User: A tyrosine sits amid charged side chains on a helix of my target, the SiaC family regulatory phosphoprotein domain-containing protein from Microscilla. What does a nanobody need to bind there?

Target: MHLFIPQGDFSPAIYWDYTIIRLDIRGESTMENPQDFYAHLIDLLQPSLAANPCKKLELNLDLSYLNTGSQKSLYELFEFFIDQGLDAYINWWVDDAEDDYELQAIGDYTCDFPAFRVRVLQRA

Starting nanobody: QVQLVESGGGLVQAGGSLRLSCGASGTTFGGNPVGWYRQASGKQRELVASISISGKLNYADSVKGRFTISRDNAKNTVYLQMNSLKPEDTAVYYCKALLDPGDRLRSYWGQGTQVTVSS

This is the structural model for those sequences.
Amino acid sequence: MHLFIPQGDFSPAIYWDYTIIRLDIRGESTMENPQDFYAHLIDLLQPSLAANPCKKLELNLDLSYLNTGSQKSLYELFEFFIDQGLDAYINWWVDDAEDDYELQAIGDYTCDFPAFRVRVLQRA
Amino acid sequence: QVQLVESGGGLVQAGGSLRLSCGASGTTFGGNPVGWYRQASGKQRELVASISISGKLNYADSVKGRFTISRDNAKNTVYLQMNSLKPEDTAVYYCKALLDPGDRLRSYWGQGTQVTVSS
Repeated sequence: MHLFIPQGDFSPAIYWDYTIIRLDIRGESTMENPQDFYAHLIDLLQPSLAANPCKKLELNLDLSYLNTGSQKSLYELFEFFIDQGLDAYINWWVDDAEDDYELQAIGDYTCDFPAFRVRVLQRA
Repeated sequence: QVQLVESGGGLVQAGGSLRLSCGASGTTFGGNPVGWYRQASGKQRELVASISISGKLNYADSVKGRFTISRDNAKNTVYLQMNSLKPEDTAVYYCKALLDPGDRLRSYWGQGTQVTVSS
């Protein structure tokens, strides 16, 4: 069973499969108020996570552009995963997996979350 | 230019207390995530305490009940109160903040302050 939210003009596509605890966030996130979008996402996730004893999460992040508000919302989403006791496995898609700037950017998010397992993948 | 500067480190006997301060220039901490890390000789740097973007306080298990992180936005300063210090708390302590002075969040680190706990 899964939920799909299609990409909007300024919002990413969301795929959520709560039987295997997989979340995909794909596209661009340029909403003027991204906090509302990601808070709604958390509200959608919370009941199925509370009902499911599985602690593993597969997270696929394929975000070609995030405005600053969306970056802060992503950090808050990571905190939500910690609060739920999830063991997150993150596939983080980038344009150039050898770019020190992109790798440092991922590290800026993930250094506060040492329990997460992060794999950086290059888009074709 | 953004700079973080720690102060308050030093030599203290086991059971003692120290208070570390981290000041920011070139920007404000605001509601952004901040934290304290430490690195003991020969070890990897580890998270000690943090204030999340939602305002939640987090602590490493080894310091829970002994250390308290706080932030005073009026003084643009982050603190680490360290009580009941143990020799294993000996390390260089680093202030870290995730700040957005431009279009993107970036980690900024202080230079570190040495804390030495004698038995």

Reply: Every structure and outcome here comes from computation, not measurement. Numbering is sequential along each chain, with no antibody scheme. That tyrosine is target Y75, against which binder P33, I53 and L98 rest. The binder's CDR2 loop faces target E79 and D83, while CDR3 reaches target T68, Q71, K72, Y101 and D108. This is our first working design.

User: What do the binder swaps G102Y and L105R do?

Reply: They are predicted to weaken binding greatly. Binder G102 only grazes target T68, while L105 lies against target Q71 and K72. Arginine might repel that lysine, but the variant has no reliable placement, and either swap could be responsible.

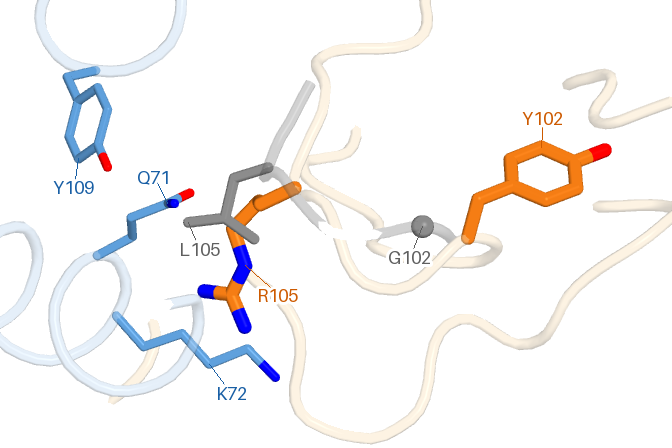
L105R and G102Y are overlaid on the earlier pose near target Q71, K72 and Y109, with old side chains gray, new ones orange and target residues blue. In every panel, a dashed line is a polar contact in that particular model; the text goes by what most predictions agree on, which may be fewer bonds.

User: How about S54T, L98I and R104Y?

Reply: That is a far poorer predicted binder. Originally, S54 hydrogen-bonds to target E79, L98 touches target Y75 and D108, and R104 forms a salt bridge with that same aspartate. Tyrosine lacks the charge for that bridge, though the new contacts are uncertain.

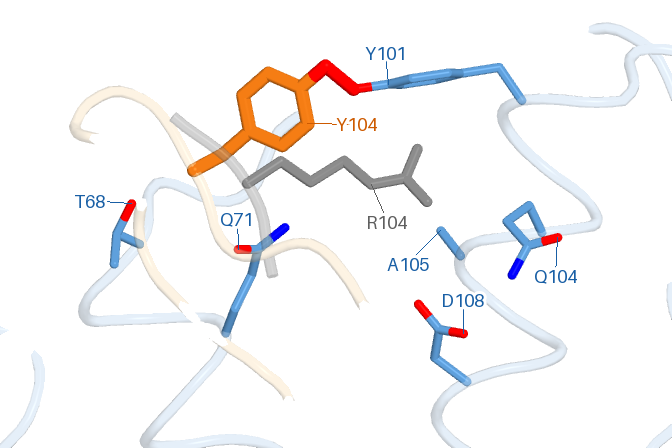
R104Y is shown with target Y101, A105 and D108.

User: And S52T, D103F and S107I?

Reply: This round is predicted to impair binding. The binder's serines hydrogen-bond to target E79 and D108, and its D103 backbone to target T68. Isoleucine removes the hydroxyl at 107, a possible cost, but no dependable pose emerges to check it.

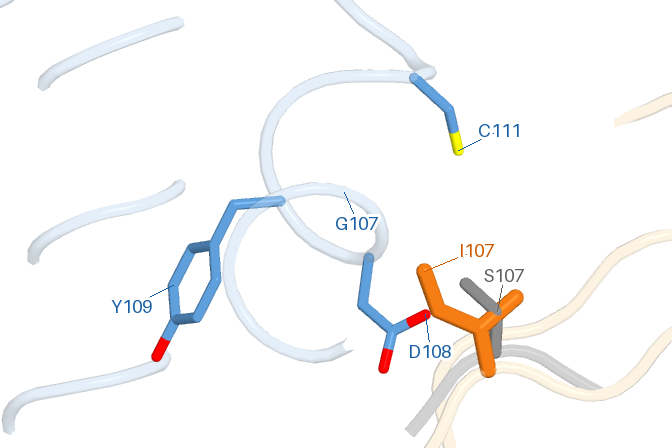
S107I is overlaid on the earlier pose near target D108 and C111.

User: What about S107T alone?

Reply: Predicted binding is about unchanged, so S107 stays. Threonine keeps a hydroxyl and the hydrogen bonds to target D108. Some contacts disappear, including binder D100's salt bridge with target K72, without evident cost.

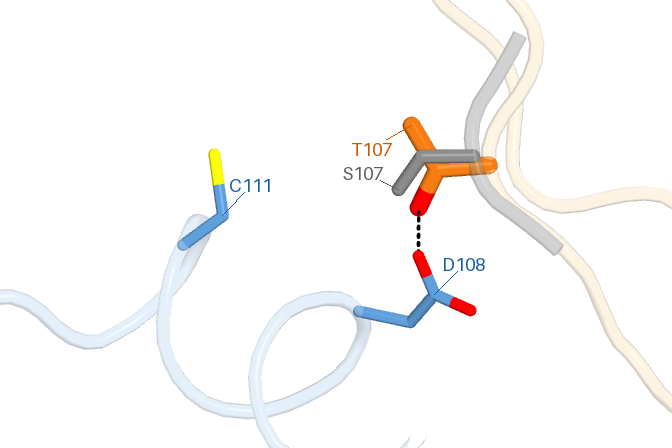
S107T appears beside target D108 and C111.

User: What happens with P33L, D100E and L105I?

Reply: Binding is predicted to weaken sharply. The swaps alter the binder's proline against target Y75, and its aspartate and leucine at target K72. With the variant's position unresolved, the contacts cannot single out a cause.

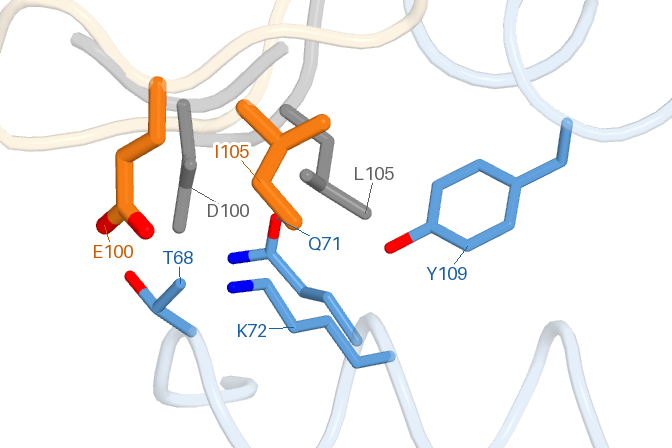
L105I and D100E are overlaid on the earlier pose near target T68, Q71 and K72.

User: And S54V, D100A and L105V?

Reply: These are predicted to impair binding severely. V54 lacks the hydroxyl that serves target E79, A100 lacks the charge that pairs with target K72, and V105 is shorter than leucine. Any could matter, and the new arrangement is unclear.

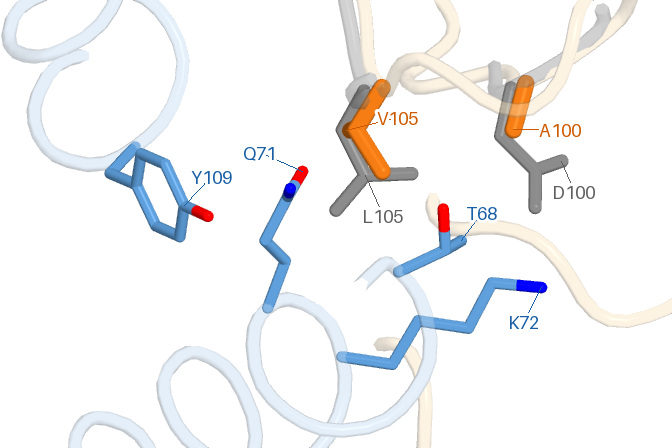
L105V and D100A are overlaid on the earlier pose near target T68, Q71 and K72.

User: How do L98I, D103H and R104H fare?

Reply: They make a much poorer predicted binder, with no trustworthy pose. Histidine is short and mostly neutral, so it probably cannot replace binder R104's bridge to target D108, though the other swaps may contribute.

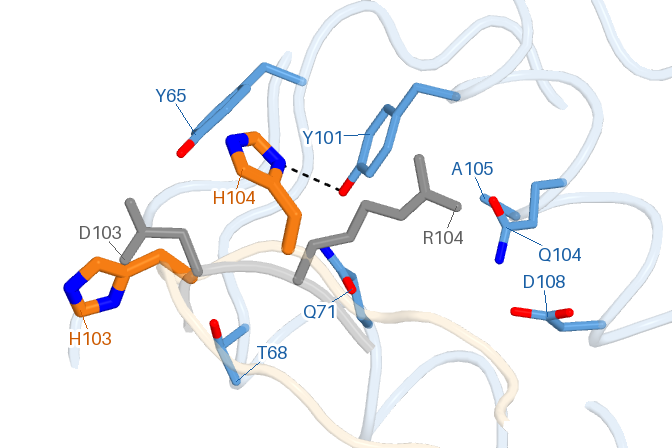
R104H and D103H are shown with target Y65, T68, Y101 and D108.

User: What does R104Y do by itself?

Reply: It is predicted to weaken binding. The arginine lies along target Y101, hydrogen-bonds to it and pairs with target D108. The variant has no settled placement, but the loss suggests that a long, positive side chain suits this spot.

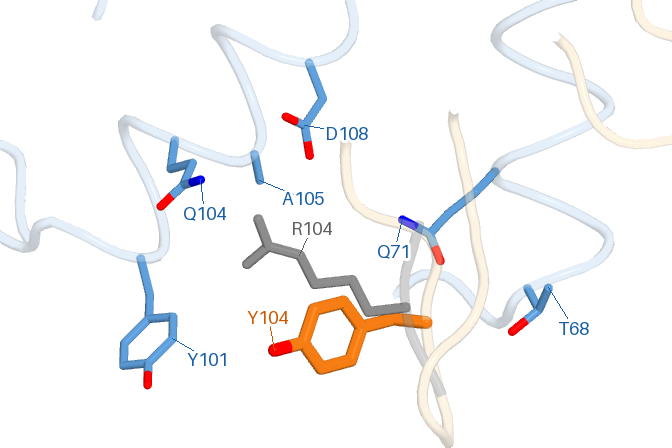
R104Y appears among target Y101, Q104 and D108.

User: And L105T by itself?

Reply: Predicted binding weakens greatly. Leucine nestles against target Q71 and K72, whereas threonine's contacts cannot be assigned. A smaller, more polar side chain plausibly covers their carbon stems less well, and losing leucine could also explain the earlier rounds that replace it.

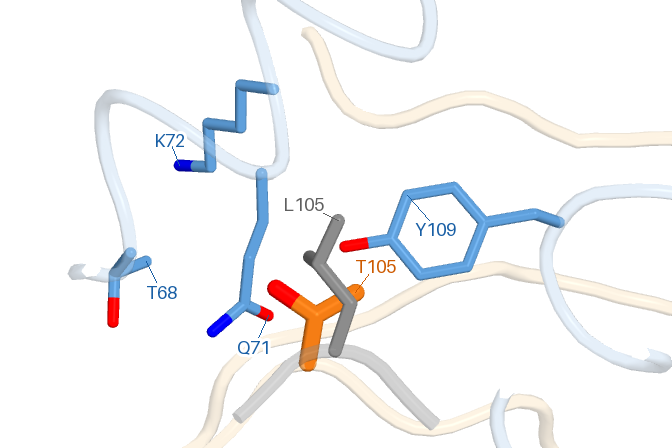
L105T is overlaid on the earlier pose near target Q71 and K72.

User: What about I53N with D103L?

Reply: The pair is predicted to impair binding heavily. Binder I53 fits against target K72, Y75 and E76, where polar asparagine may be unsuitable. The pose is uncertain, however, and D103L may share the blame.

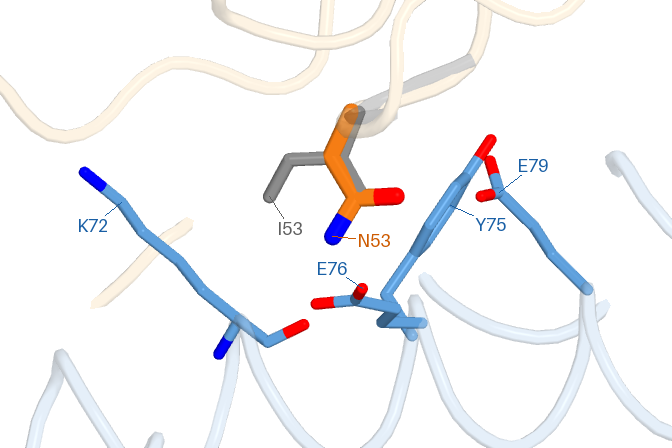
I53N is overlaid on the earlier pose near target K72, Y75 and E76.

User: And S52L, K56R and D100E?

Reply: Together they are predicted to strengthen binding, and all enter the working design. L52 gives up serine's hydrogen bond but still touches target E79. R56 retains the salt bridge to target D83, and E100 the bridge to target K72. Binder L47 also meets target P114. Longer side chains may fit better, but no swap is isolated.

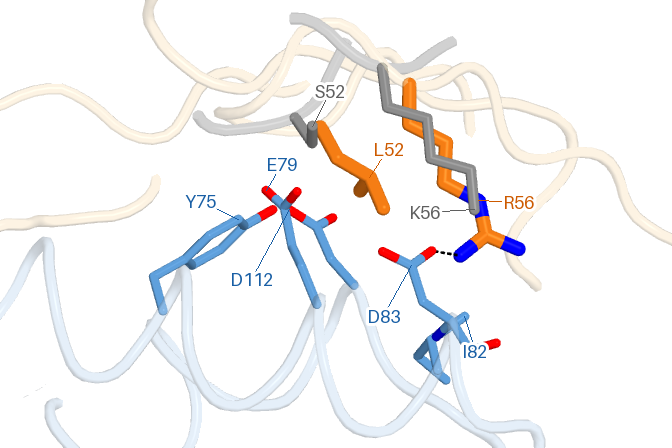
S52L and K56R are shown with target E79, I82 and D83.

User: What follows from P33S and P101R?

Reply: The result is a far better predicted binder and becomes the working design. Where proline only rests on target Y75, S33 hydrogen-bonds to target Y75 and D112. Binder E100 gains a hydrogen bond to target T68. Binder position 101 has no lasting contact before or after, so serine offers the more visible explanation, but the credit belongs to the pair.

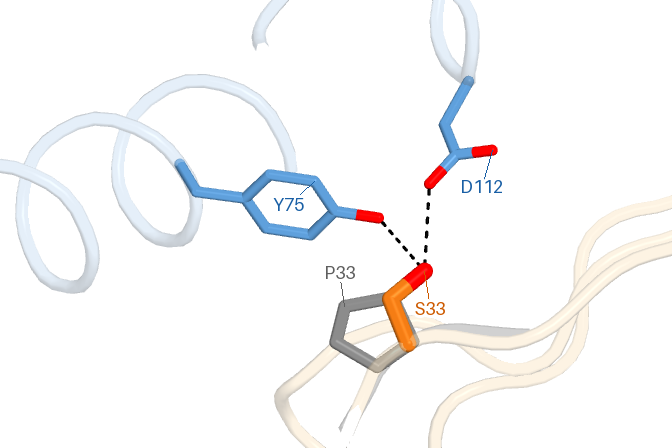
P33S appears beside target Y75 and D112.

User: How does I53L compare?

Reply: It leaves predicted binding essentially level, so I53 stays. Leucine loses contact with target E76 but keeps K72, Y75 and the backbone hydrogen bond to E79, suggesting some freedom in hydrophobic shape here.

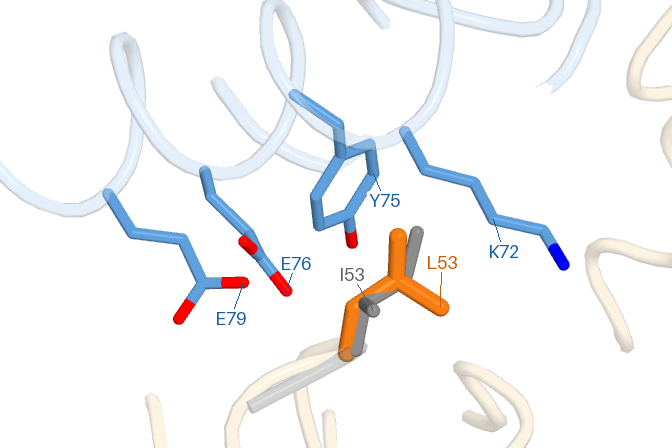
I53L is shown with target K72, Y75, E76 and E79.

User: What about K96F and L105V?

Reply: They are predicted to weaken binding drastically. Binder K96's salt bridge to target D112 vanishes, and phenylalanine finds no stable partner. V105 still touches target Q71 and K72, adding T68 and Y75, but the nanobody shifts and its S33 loses its hydrogen bonds. Extra contacts at one position need not mean a better interface.

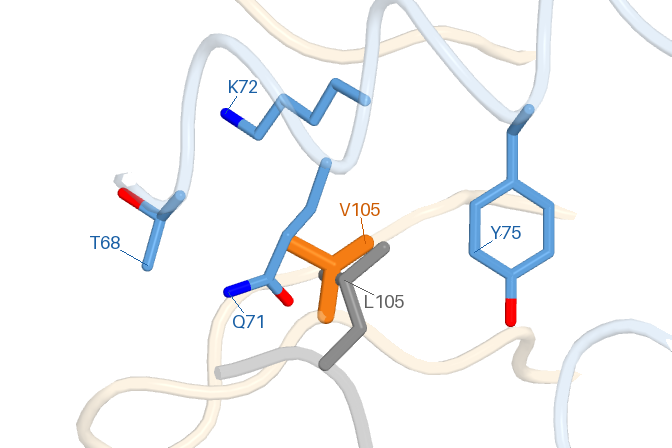
L105V appears among target T68, Q71, K72 and Y75.

User: And I53F?

Reply: This swap is predicted to improve binding and joins the working design. F53 lies against target K72 and Y75, where a ring may suit the lysine stem and neighbouring tyrosine, though it drops isoleucine's contacts with target E76 and E79. The gain may also be indirect: binder S50 now hydrogen-bonds to target D112 and L52 reaches target F113, while binder S33's hydrogen bonds disappear.

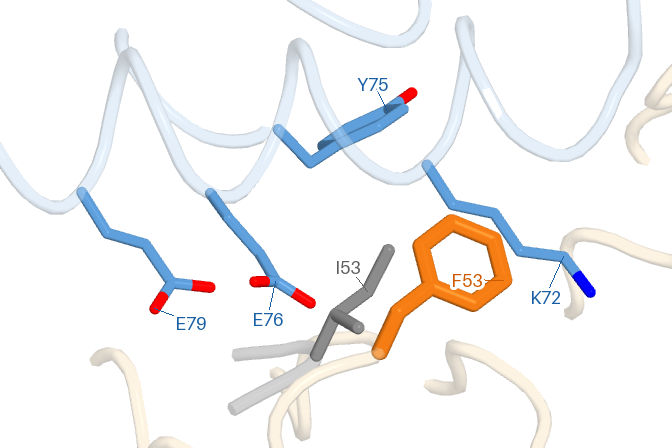
I53F is shown with target K72, Y75, E76 and E79.

User: What do L52I and L98F do?

Reply: They yield a much poorer predicted binder. I52 keeps target E79 and F113 but loses D112, while F98 touches target Y75 and D108 as leucine does. Hydrogen bonds from binder S50 and E100 are lost. Altered shape may disturb the fit, but these modest changes hardly explain so large a drop.

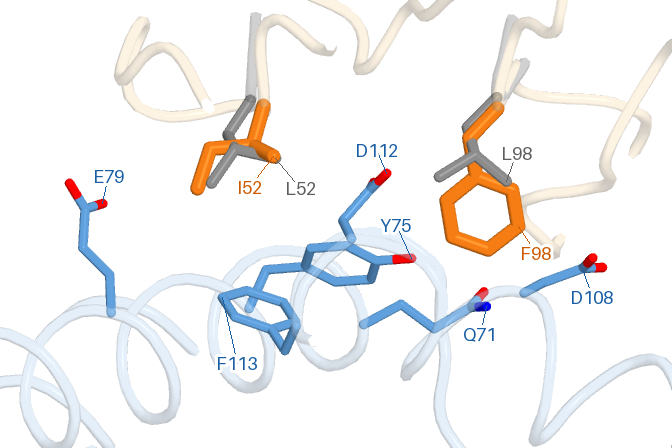
L52I and L98F appear with target Y75, E79, D108 and F113.

User: How about E100I, D103R and R104D?

Reply: Predicted binding is badly impaired. I100 still touches target T68 but forfeits the hydrogen bond there and the bridge to target K72. Binder position 103 trades a hydrogen bond to target Y65 for a backbone one to target Q71. D104 hydrogen-bonds to target Y101, yet may be repelled by nearby target D108. The charge changes are plausible causes, but cannot be separated.

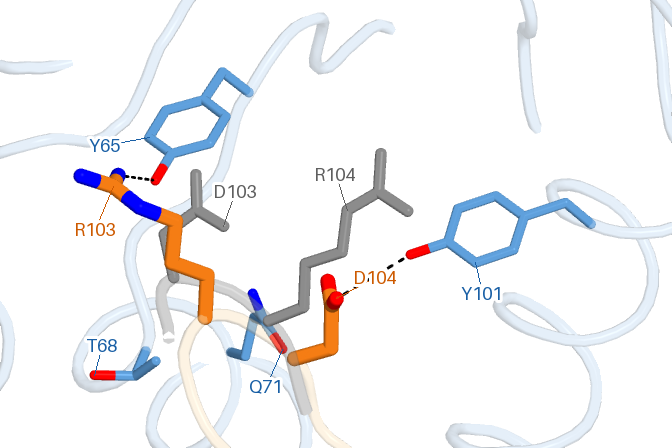
D103R and R104D are shown with target Y65, Q71 and Y101.

User: And F53K?

Reply: It is predicted to weaken binding steeply. The ring against target K72 and Y75 is gone, and no credible pose remains. Lysine probably offers poorer packing while placing like charges together.

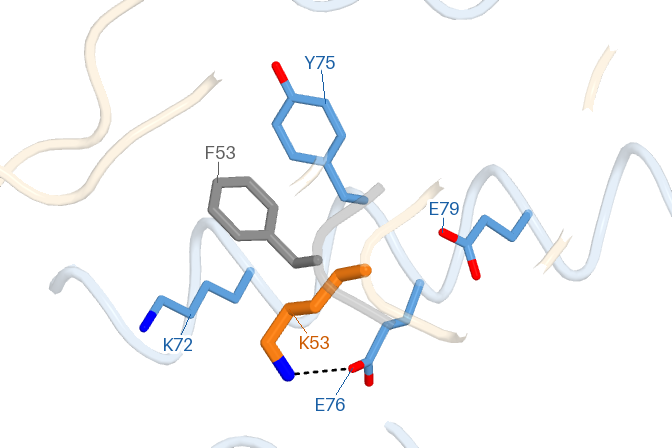
F53K appears beside target K72, Y75, E76 and E79.

User: Which design is best overall?

Reply: The working design carrying P33S, S52L, I53F, K56R, D100E and P101R. It is a far better predicted binder than the start, with a confidently modelled interface.

Its sequence: QVQLVESGGGLVQAGGSLRLSCGASGTTFGGNSVGWYRQASGKQRELVASILFSGRLNYADSVKGRFTISRDNAKNTVYLQMNSLKPEDTAVYYCKALLERGDRLRSYWGQGTQVTVSS

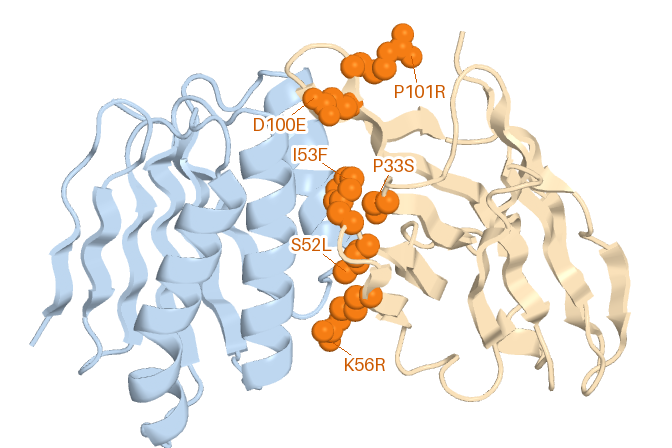
The whole final complex shows the target in pale blue and the binder in pale orange, with side chains that differ from the start as orange spheres.

User: So what does this target want from a binder?

Reply: The predictions favor a hydrophobic centre over target Q71, K72 and Y75, supplied by binder F53, L98 and L105. Single swaps support phenylalanine at 53 and leucine at 105. The evidence for L98, for L52 beside target E79 and F113, and for binder S33 with R101 comes only from combined swaps.

Around that centre, they favor complementary charges: binder R56 at target D83, E100 at target K72, and K96 near target D108 and D112, along with R104 against target Y101. Small hydroxyl side chains on the binder provide hydrogen bonds, with S50 at target D112, S54 at target E79, and serine or threonine at 107 for target D108.

They argue against polar or positive residues at binder position 53, replacing L105 or R104, and combinations that strip the charge from 96 or 100 or reshape L98.